# Editing an antibody against a DPANN toxin-antitoxin repressor

This site posed a mixed chemical problem: a helix studded with arginines lay beside exposed aromatic and aliphatic side chains, so a binder faced both concentrated positive charge and a greasy surface. The target was a cytotoxic translational repressor of a toxin-antitoxin stability system from the DPANN group, possibly one domain of it. Every structure and binding effect described here was computed, not measured.

Target sequence: MPYEVVWTRRAQRSLSSLDKVAVSRIIRKVEEIRDSPHLFLDRLVSVKIWKLRVGDYRVFIDLDEAGKKLYVIDLGRRKKVYK

Starting antibody Fv: VH: QVHLQQSGAELMKPGASVKISCKATGYTFTDDFMEWVKQRPGHGLEWLGEIDPEDGKTHYNEKFKGKATFTTDTSSNTAYMQLSSLTSEDSAVYYCSRIGNRGDDVYWGQGTSVTVSS VL: DIVMTQATPSIPVTPGESVSISCRSNKSLRLYDVFNDFYWFLQRPGQSPRLLIFRISNRASGVPDRFSGSGSGTAFTLRISRVEAADVGIYFCLQGMVLPSTFGAGTKLELK

Numbering runs sequentially along each chain. Binder residues carry HC (heavy chain) or LC (light chain); unlabelled residues belong to the target.

## Trial 1: LC F35L and S101L

LC Phe35, in CDR-L1, lay against Trp7, Gln12, Leu15 and Ile27; LC Ser101, in CDR-L3, had no steady contact. The variant, modelled with the target, seemed a far weaker binder. LC Leu35 retained only Trp7, LC Leu101 grazed Arg9 and Arg13, and HC Asn101 lost its backbone-to-backbone hydrogen bond with Arg9. Leucine may have covered the hydrophobic patch less well.

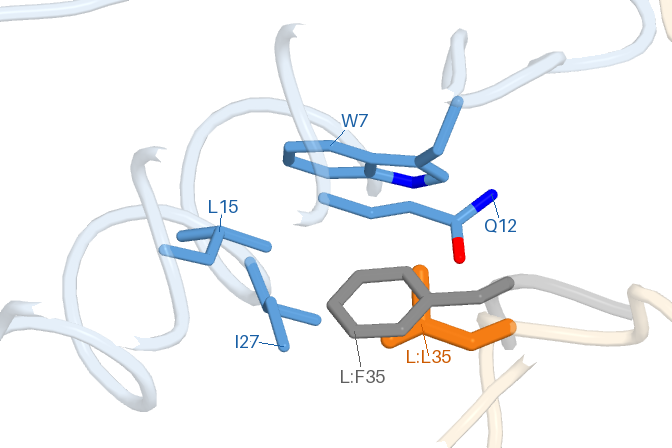
LC F35L beside Trp7, Gln12, Leu15 and Ile27, with the old side chain gray, the new one orange and target residues blue. Only one of the repeated predictions is pictured each time, with dashes for its possible hydrogen bonds; some don't hold up in repeat predictions, and the text doesn't count them.

## Trial 2: LC V34P and G96D

LC Val34 touched Ile27, and the backbone of LC Gly96 hydrogen-bonded to Gln12. Relative to the running best, the edits made the predicted interaction much weaker. No reliable pose emerged, leaving no contacts to interpret.

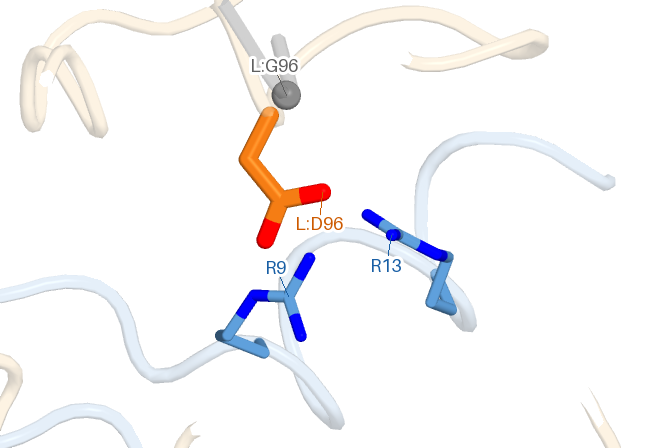
LC G96D near Arg9 and Arg13, with the variant laid onto the earlier pose.

## Trial 3: HC E54N with LC F35L and L99F

HC Glu54 formed a salt bridge with Arg10, LC Phe35 covered the Trp7 patch, and LC Leu99 rested on Arg13. The edits left the computed hold far looser. The complex could not be placed confidently, so the cause stayed open.

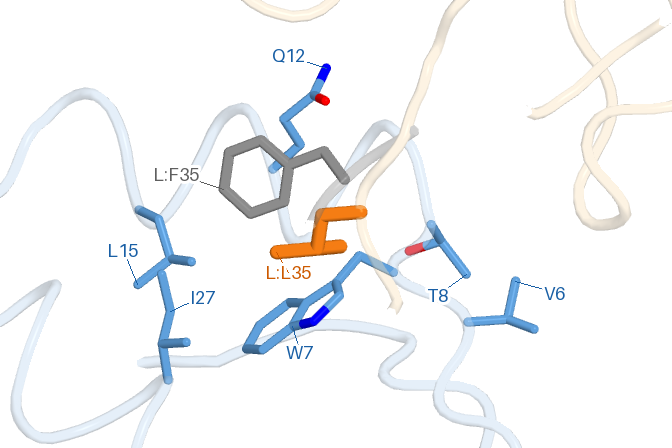
LC F35L near Trp7, Gln12, Leu15 and Ile27, with the variant laid onto the earlier pose.

## Trial 4: LC V34G, D37S and G96D

LC Val34 touched Ile27, LC Asp37 paired with Arg9, and both LC Asp37 and LC Gly96 hydrogen-bonded to Gln12. With these edits installed, the binder was predicted to be far inferior. Its pose was unresolved, as with the earlier G96D variant; perhaps that position had no room for a side chain.

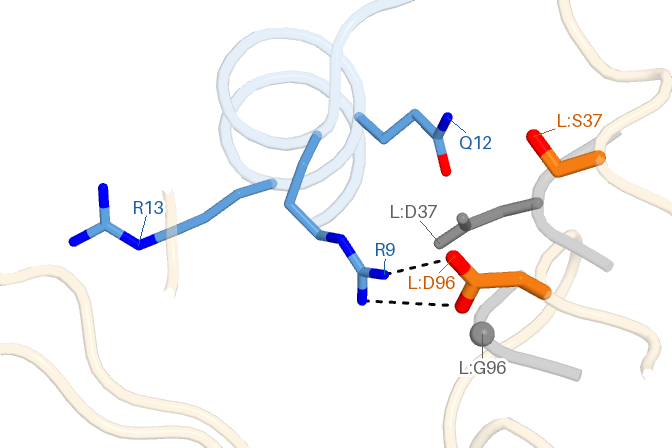
LC G96D and D37S near Arg9, Gln12 and Arg13.

## Trial 5: HC E54G and R102H with LC D37F

HC Glu54, HC Arg102 and LC Asp37 formed salt bridges with Arg10, Asp62 and Arg9, respectively. In the modelling, the variant underperformed the running best. All three bridges vanished, although HC His102 kept a contact with Tyr71 and LC Phe37 spread over Trp7, Thr8, Arg9 and Gln12. The added packing apparently did not repay the combined loss.

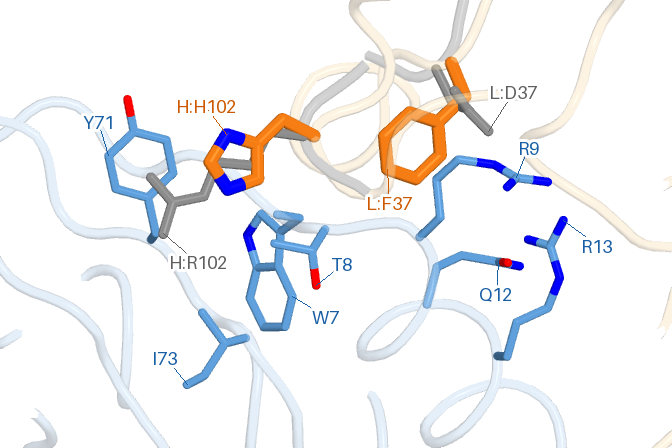
LC D37F and HC R102H near Trp7, Arg9, Gln12 and Tyr71.

## Trial 6: HC G100S and LC L31Q

HC Gly100, in CDR-H3, skimmed Arg9, while LC Leu31 leaned on Lys20. The modelled variant seemed a stronger binder and became the running best. Neither new side chain made a firm contact, but HC Asn101 gained a hydrogen bond to Thr8, and LC Tyr32 reached Val23 and Ile27. The benefit may have come indirectly, through loop positioning. Both edits were carried forward.

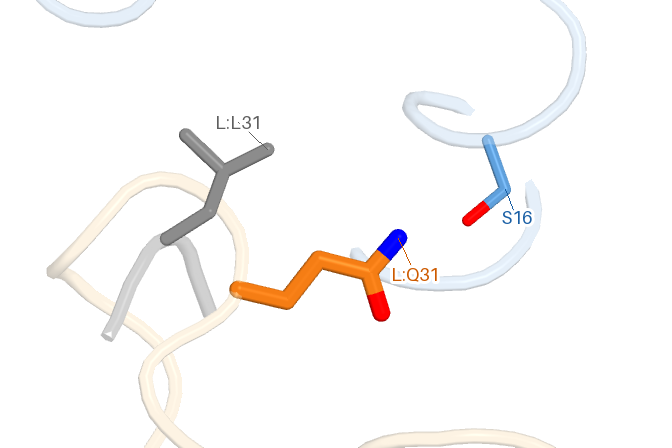
LC L31Q near Ser16, with the earlier binder laid onto the variant's pose.

## Trial 7: LC F35H and M97Q

LC Phe35 now touched Trp7, Gln12 and Leu15, and LC Met97 brushed Gln12. The edits weakened the predicted interaction. LC Gln97 hydrogen-bonded to Gln12, but LC His35 held no steady contact, suggesting that a polar ring suited this greasy patch poorly.

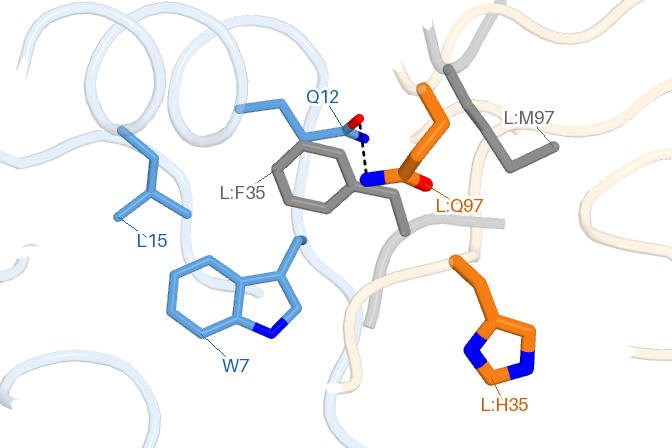
LC F35H and M97Q near Trp7, Gln12 and Leu15.

## Trial 8: HC S100G with LC V34P and D37N

HC Ser100 grazed Arg9, LC Val34 touched Trp7 and Ile27, and LC Asp37 engaged Arg9 and Gln12. The computed hold became far looser. LC Pro34 kept only Ile27 and LC Asn37 only Gln12, while HC Asn101 lost its hydrogen bonds to Thr8 and Arg9. Restoring glycine next to it may have unsettled CDR-H3.

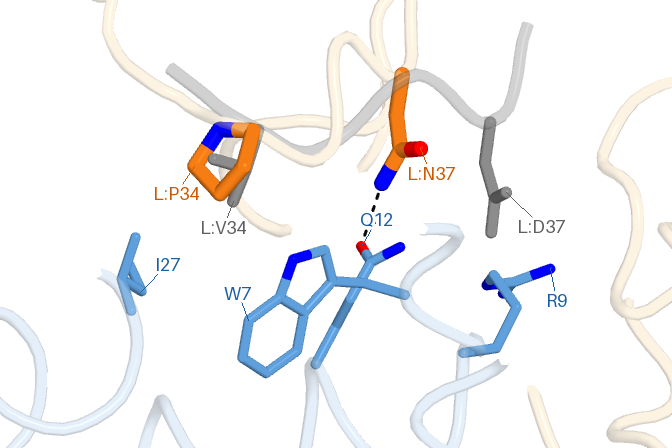
LC V34P and D37N near Trp7, Arg9, Gln12 and Ile27.

## Trial 9: HC I99V and R102Y with LC V34P

HC Ile99 rested on Arg9, HC Arg102 engaged Asp62 and Tyr71, and LC Val34 touched Trp7 and Ile27. With these edits, the binder was predicted to be roughly equivalent. HC Val99 kept Arg9, and LC Pro34 kept Ile27. HC Tyr102 hydrogen-bonded to Asp62 and lay against Tyr71 and Ile73, plausibly making up for the lost salt bridge.

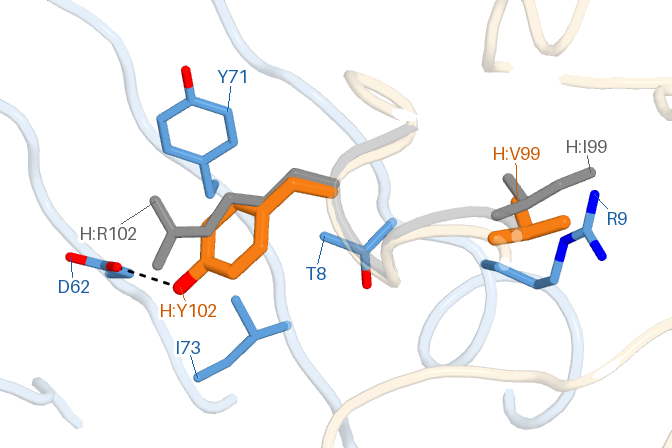
HC R102Y and I99V near Arg9, Asp62, Tyr71 and Ile73.

## Trial 10: HC D31P and R102I with LC F35P

The HC Asp31 backbone bonded to Arg10, HC Arg102 engaged Asp62 and Tyr71, and LC Phe35 covered Trp7, Gln12 and Leu15. The variant fell short of the running best in the prediction. HC Pro31 preserved the backbone bond, but HC Ile102 lost Asp62. LC Pro35 gained a backbone bond to Gln12 yet lost Leu15, again suggesting that the ring's reach mattered.

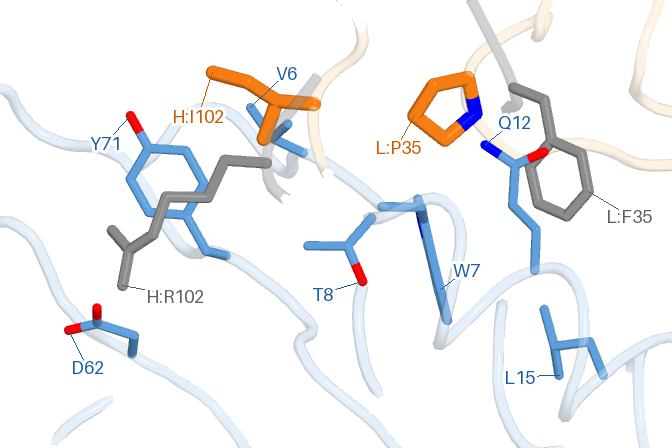
HC R102I and LC F35P near Trp7, Leu15, Asp62 and Tyr71.

## Trial 11: HC E54Q and LC V34I

HC Glu54 by now only skimmed Arg10 and Lys83, while LC Val34 touched Trp7 and Ile27. The modelled variant seemed about as good a binder. HC Gln54 settled against Arg10, and LC Ile34 kept both partners. A peripheral charge and an extra methylene apparently mattered little.

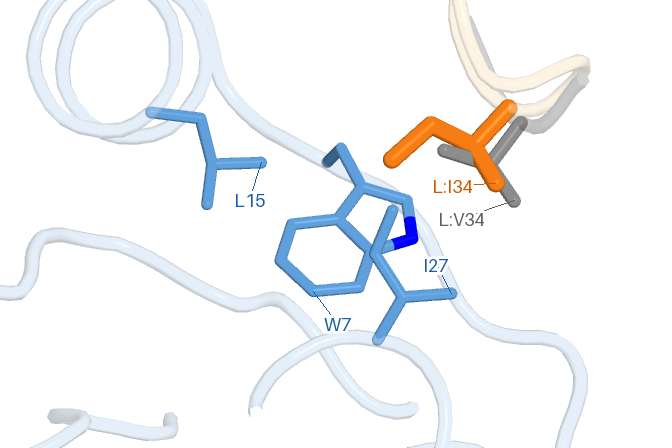
LC V34I near Trp7, Leu15 and Ile27.

## Trial 12: HC D52A and S100D with LC F35L

HC Asp52 paired with Arg10, HC Ser100 grazed Arg9, and LC Phe35 covered the Trp7 patch. The edits made the predicted interaction much weaker. HC Ala52 lost the bridge, though HC Asp55 formed another, and HC Asp100 found no steady partner. LC Leu35 reached Trp7, Leu15 and Ile27, so lost hydrophobic coverage alone could not explain this result. Disturbance around Arg10, which also lost its bond to HC Asp31, may have contributed.

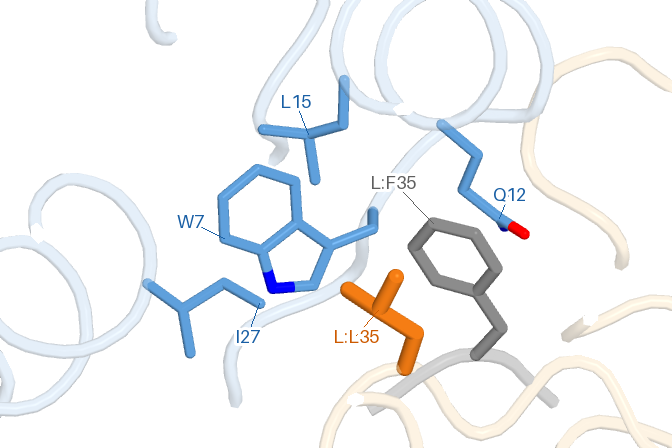
LC F35L near Trp7, Gln12, Leu15 and Ile27.

## Trial 13: HC E35Q, N101E and R102I

HC Glu35 paired with Arg9, HC Asn101 hydrogen-bonded to Thr8, Arg9 and Arg10, and HC Arg102 engaged Asp62 and Tyr71. The computed hold stayed about as it was. The bridges from both HC Glu35 and HC Arg102 disappeared, but HC Glu101 kept the backbone pairing with Arg9 and added a bridge to Arg10. HC Ile102 touched Val6 and Tyr71. Gains and losses may have cancelled.

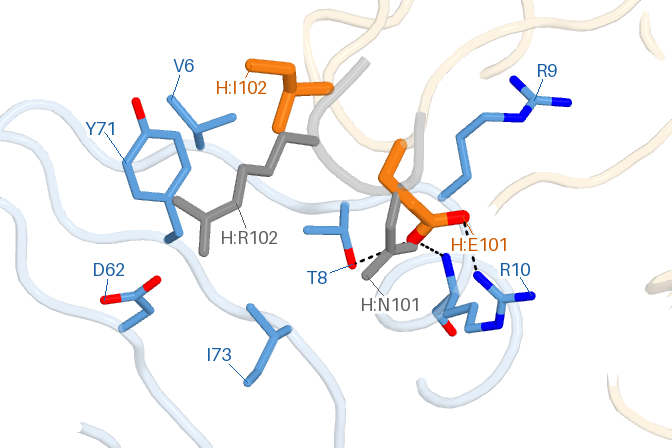
HC N101E and R102I near Val6, Arg9, Arg10 and Tyr71.

## Trial 14: HC D32Y and R102Y

HC Asp32 brushed Arg10, and HC Arg102 engaged Asp62 and Tyr71. With both tyrosines installed, the binder was predicted to be far inferior. HC Tyr102 again bonded to Asp62, but HC Tyr32 found no steady partner, the pose shifted, and HC Ile99 left Arg9. Since R102Y had been tolerated in other company, bulk at HC position 32 was the likelier cause.

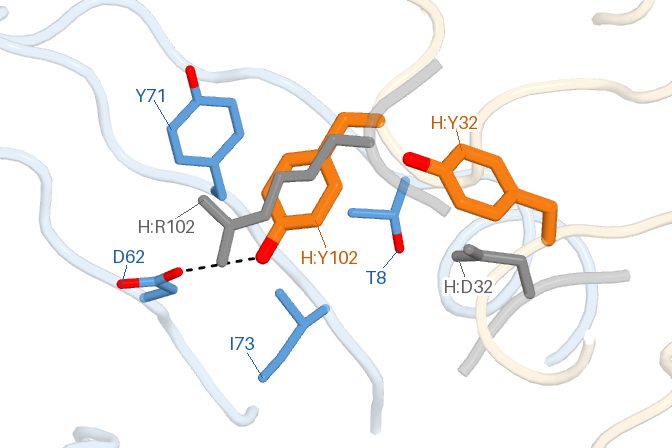
HC R102Y and D32Y, with Thr8, Asp62, Tyr71 and Ile73 drawn.

## Trial 15: HC D32E and I99V

HC Asp32 brushed Arg10, and HC Ile99 rested on Arg9. In the modelling, the variant performed much like the running best. HC Val99 kept its contact, while HC Glu32 had no steady one. LC Asp37 lost its bridge to Arg9, suggesting that this pairing was dispensable.

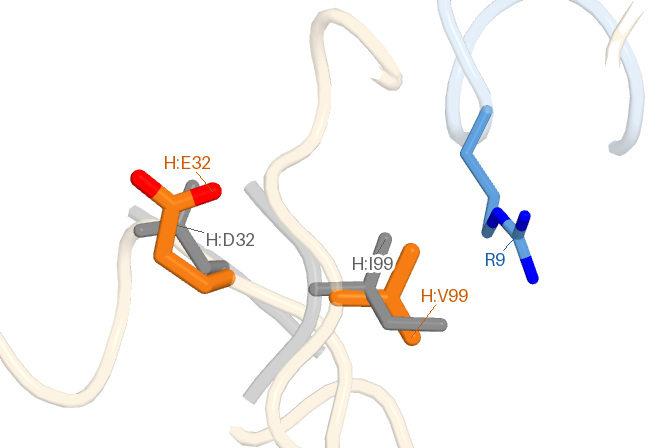
HC I99V and D32E, with Arg9 drawn.

## Trial 16: LC D37S, Y39W and S101L

LC Asp37 engaged Arg9 and Gln12, LC Tyr39 skimmed Arg9, and LC Ser101 had no steady contact. The modelled variant seemed a stronger binder and became the running best. LC Ser37 kept only the Gln12 hydrogen bond, LC Trp39 had no steady target contact, LC Leu101 grazed Arg9 and Arg13, and LC Gln31 reached Val23. These contacts did not explain the gain. D37S and S101L had each appeared in much poorer variants, so context evidently mattered.

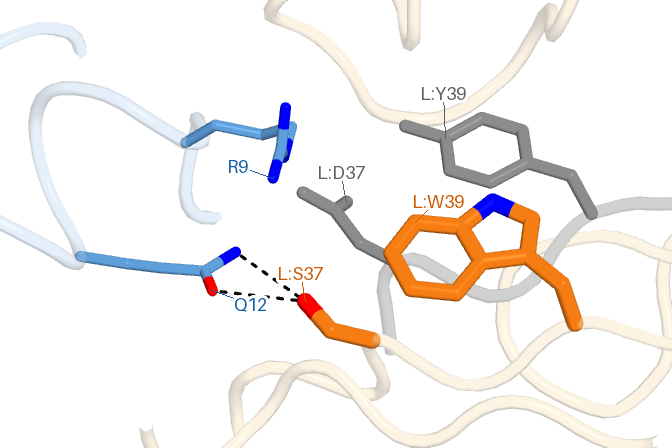
LC D37S and Y39W near Arg9 and Gln12.

## The resulting design

The best design overall carried HC G100S with LC L31Q, D37S, Y39W and S101L. It was predicted to bind far better than the starting antibody, with a confidently modelled interface.

Final sequence: VH: QVHLQQSGAELMKPGASVKISCKATGYTFTDDFMEWVKQRPGHGLEWLGEIDPEDGKTHYNEKFKGKATFTTDTSSNTAYMQLSSLTSEDSAVYYCSRISNRGDDVYWGQGTSVTVSS VL: DIVMTQATPSIPVTPGESVSISCRSNKSLRQYDVFNSFWWFLQRPGQSPRLLIFRISNRASGVPDRFSGSGSGTAFTLRISRVEAADVGIYFCLQGMVLPLTFGAGTKLELK

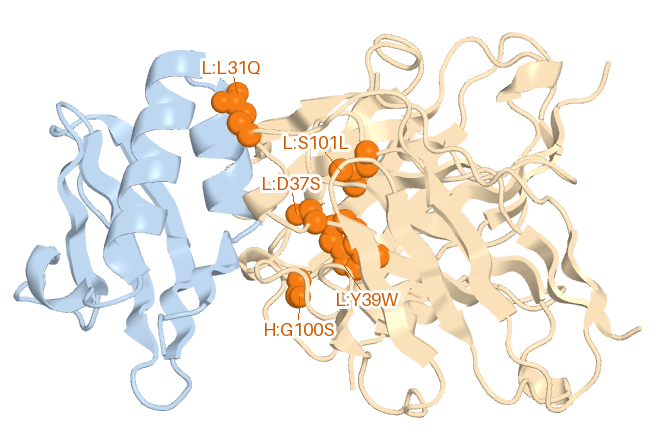
The final complex, with the target pale blue, the binder pale orange and the changed side chains as orange spheres.

## What this target wants

The predictions favored an acidic heavy-chain surface facing the arginines: HC Glu35 at Arg9, HC Glu50 at Arg9 and Arg13, and HC Asp52 at Arg10. HC Phe33 lay across all three, and HC position 101 paired its backbone with Arg9. Not every charge was needed, since HC position 54 tolerated glutamine and LC position 37 could meet Gln12 with a small polar serine.

On the hydrophobic side, they favored phenylalanine at LC position 35 over Trp7 and Leu15, with valine or isoleucine beside it at LC position 34. HC position 99 suited a branched aliphatic residue, and HC position 102 a side chain reaching Tyr71, with arginine also pairing with Asp62.

Because edits came in groups, the cautions remain inferences. The predictions argued against replacing LC Phe35, putting aspartate at LC position 96 or tyrosine at HC position 32, and removing several salt bridges without forming new ones.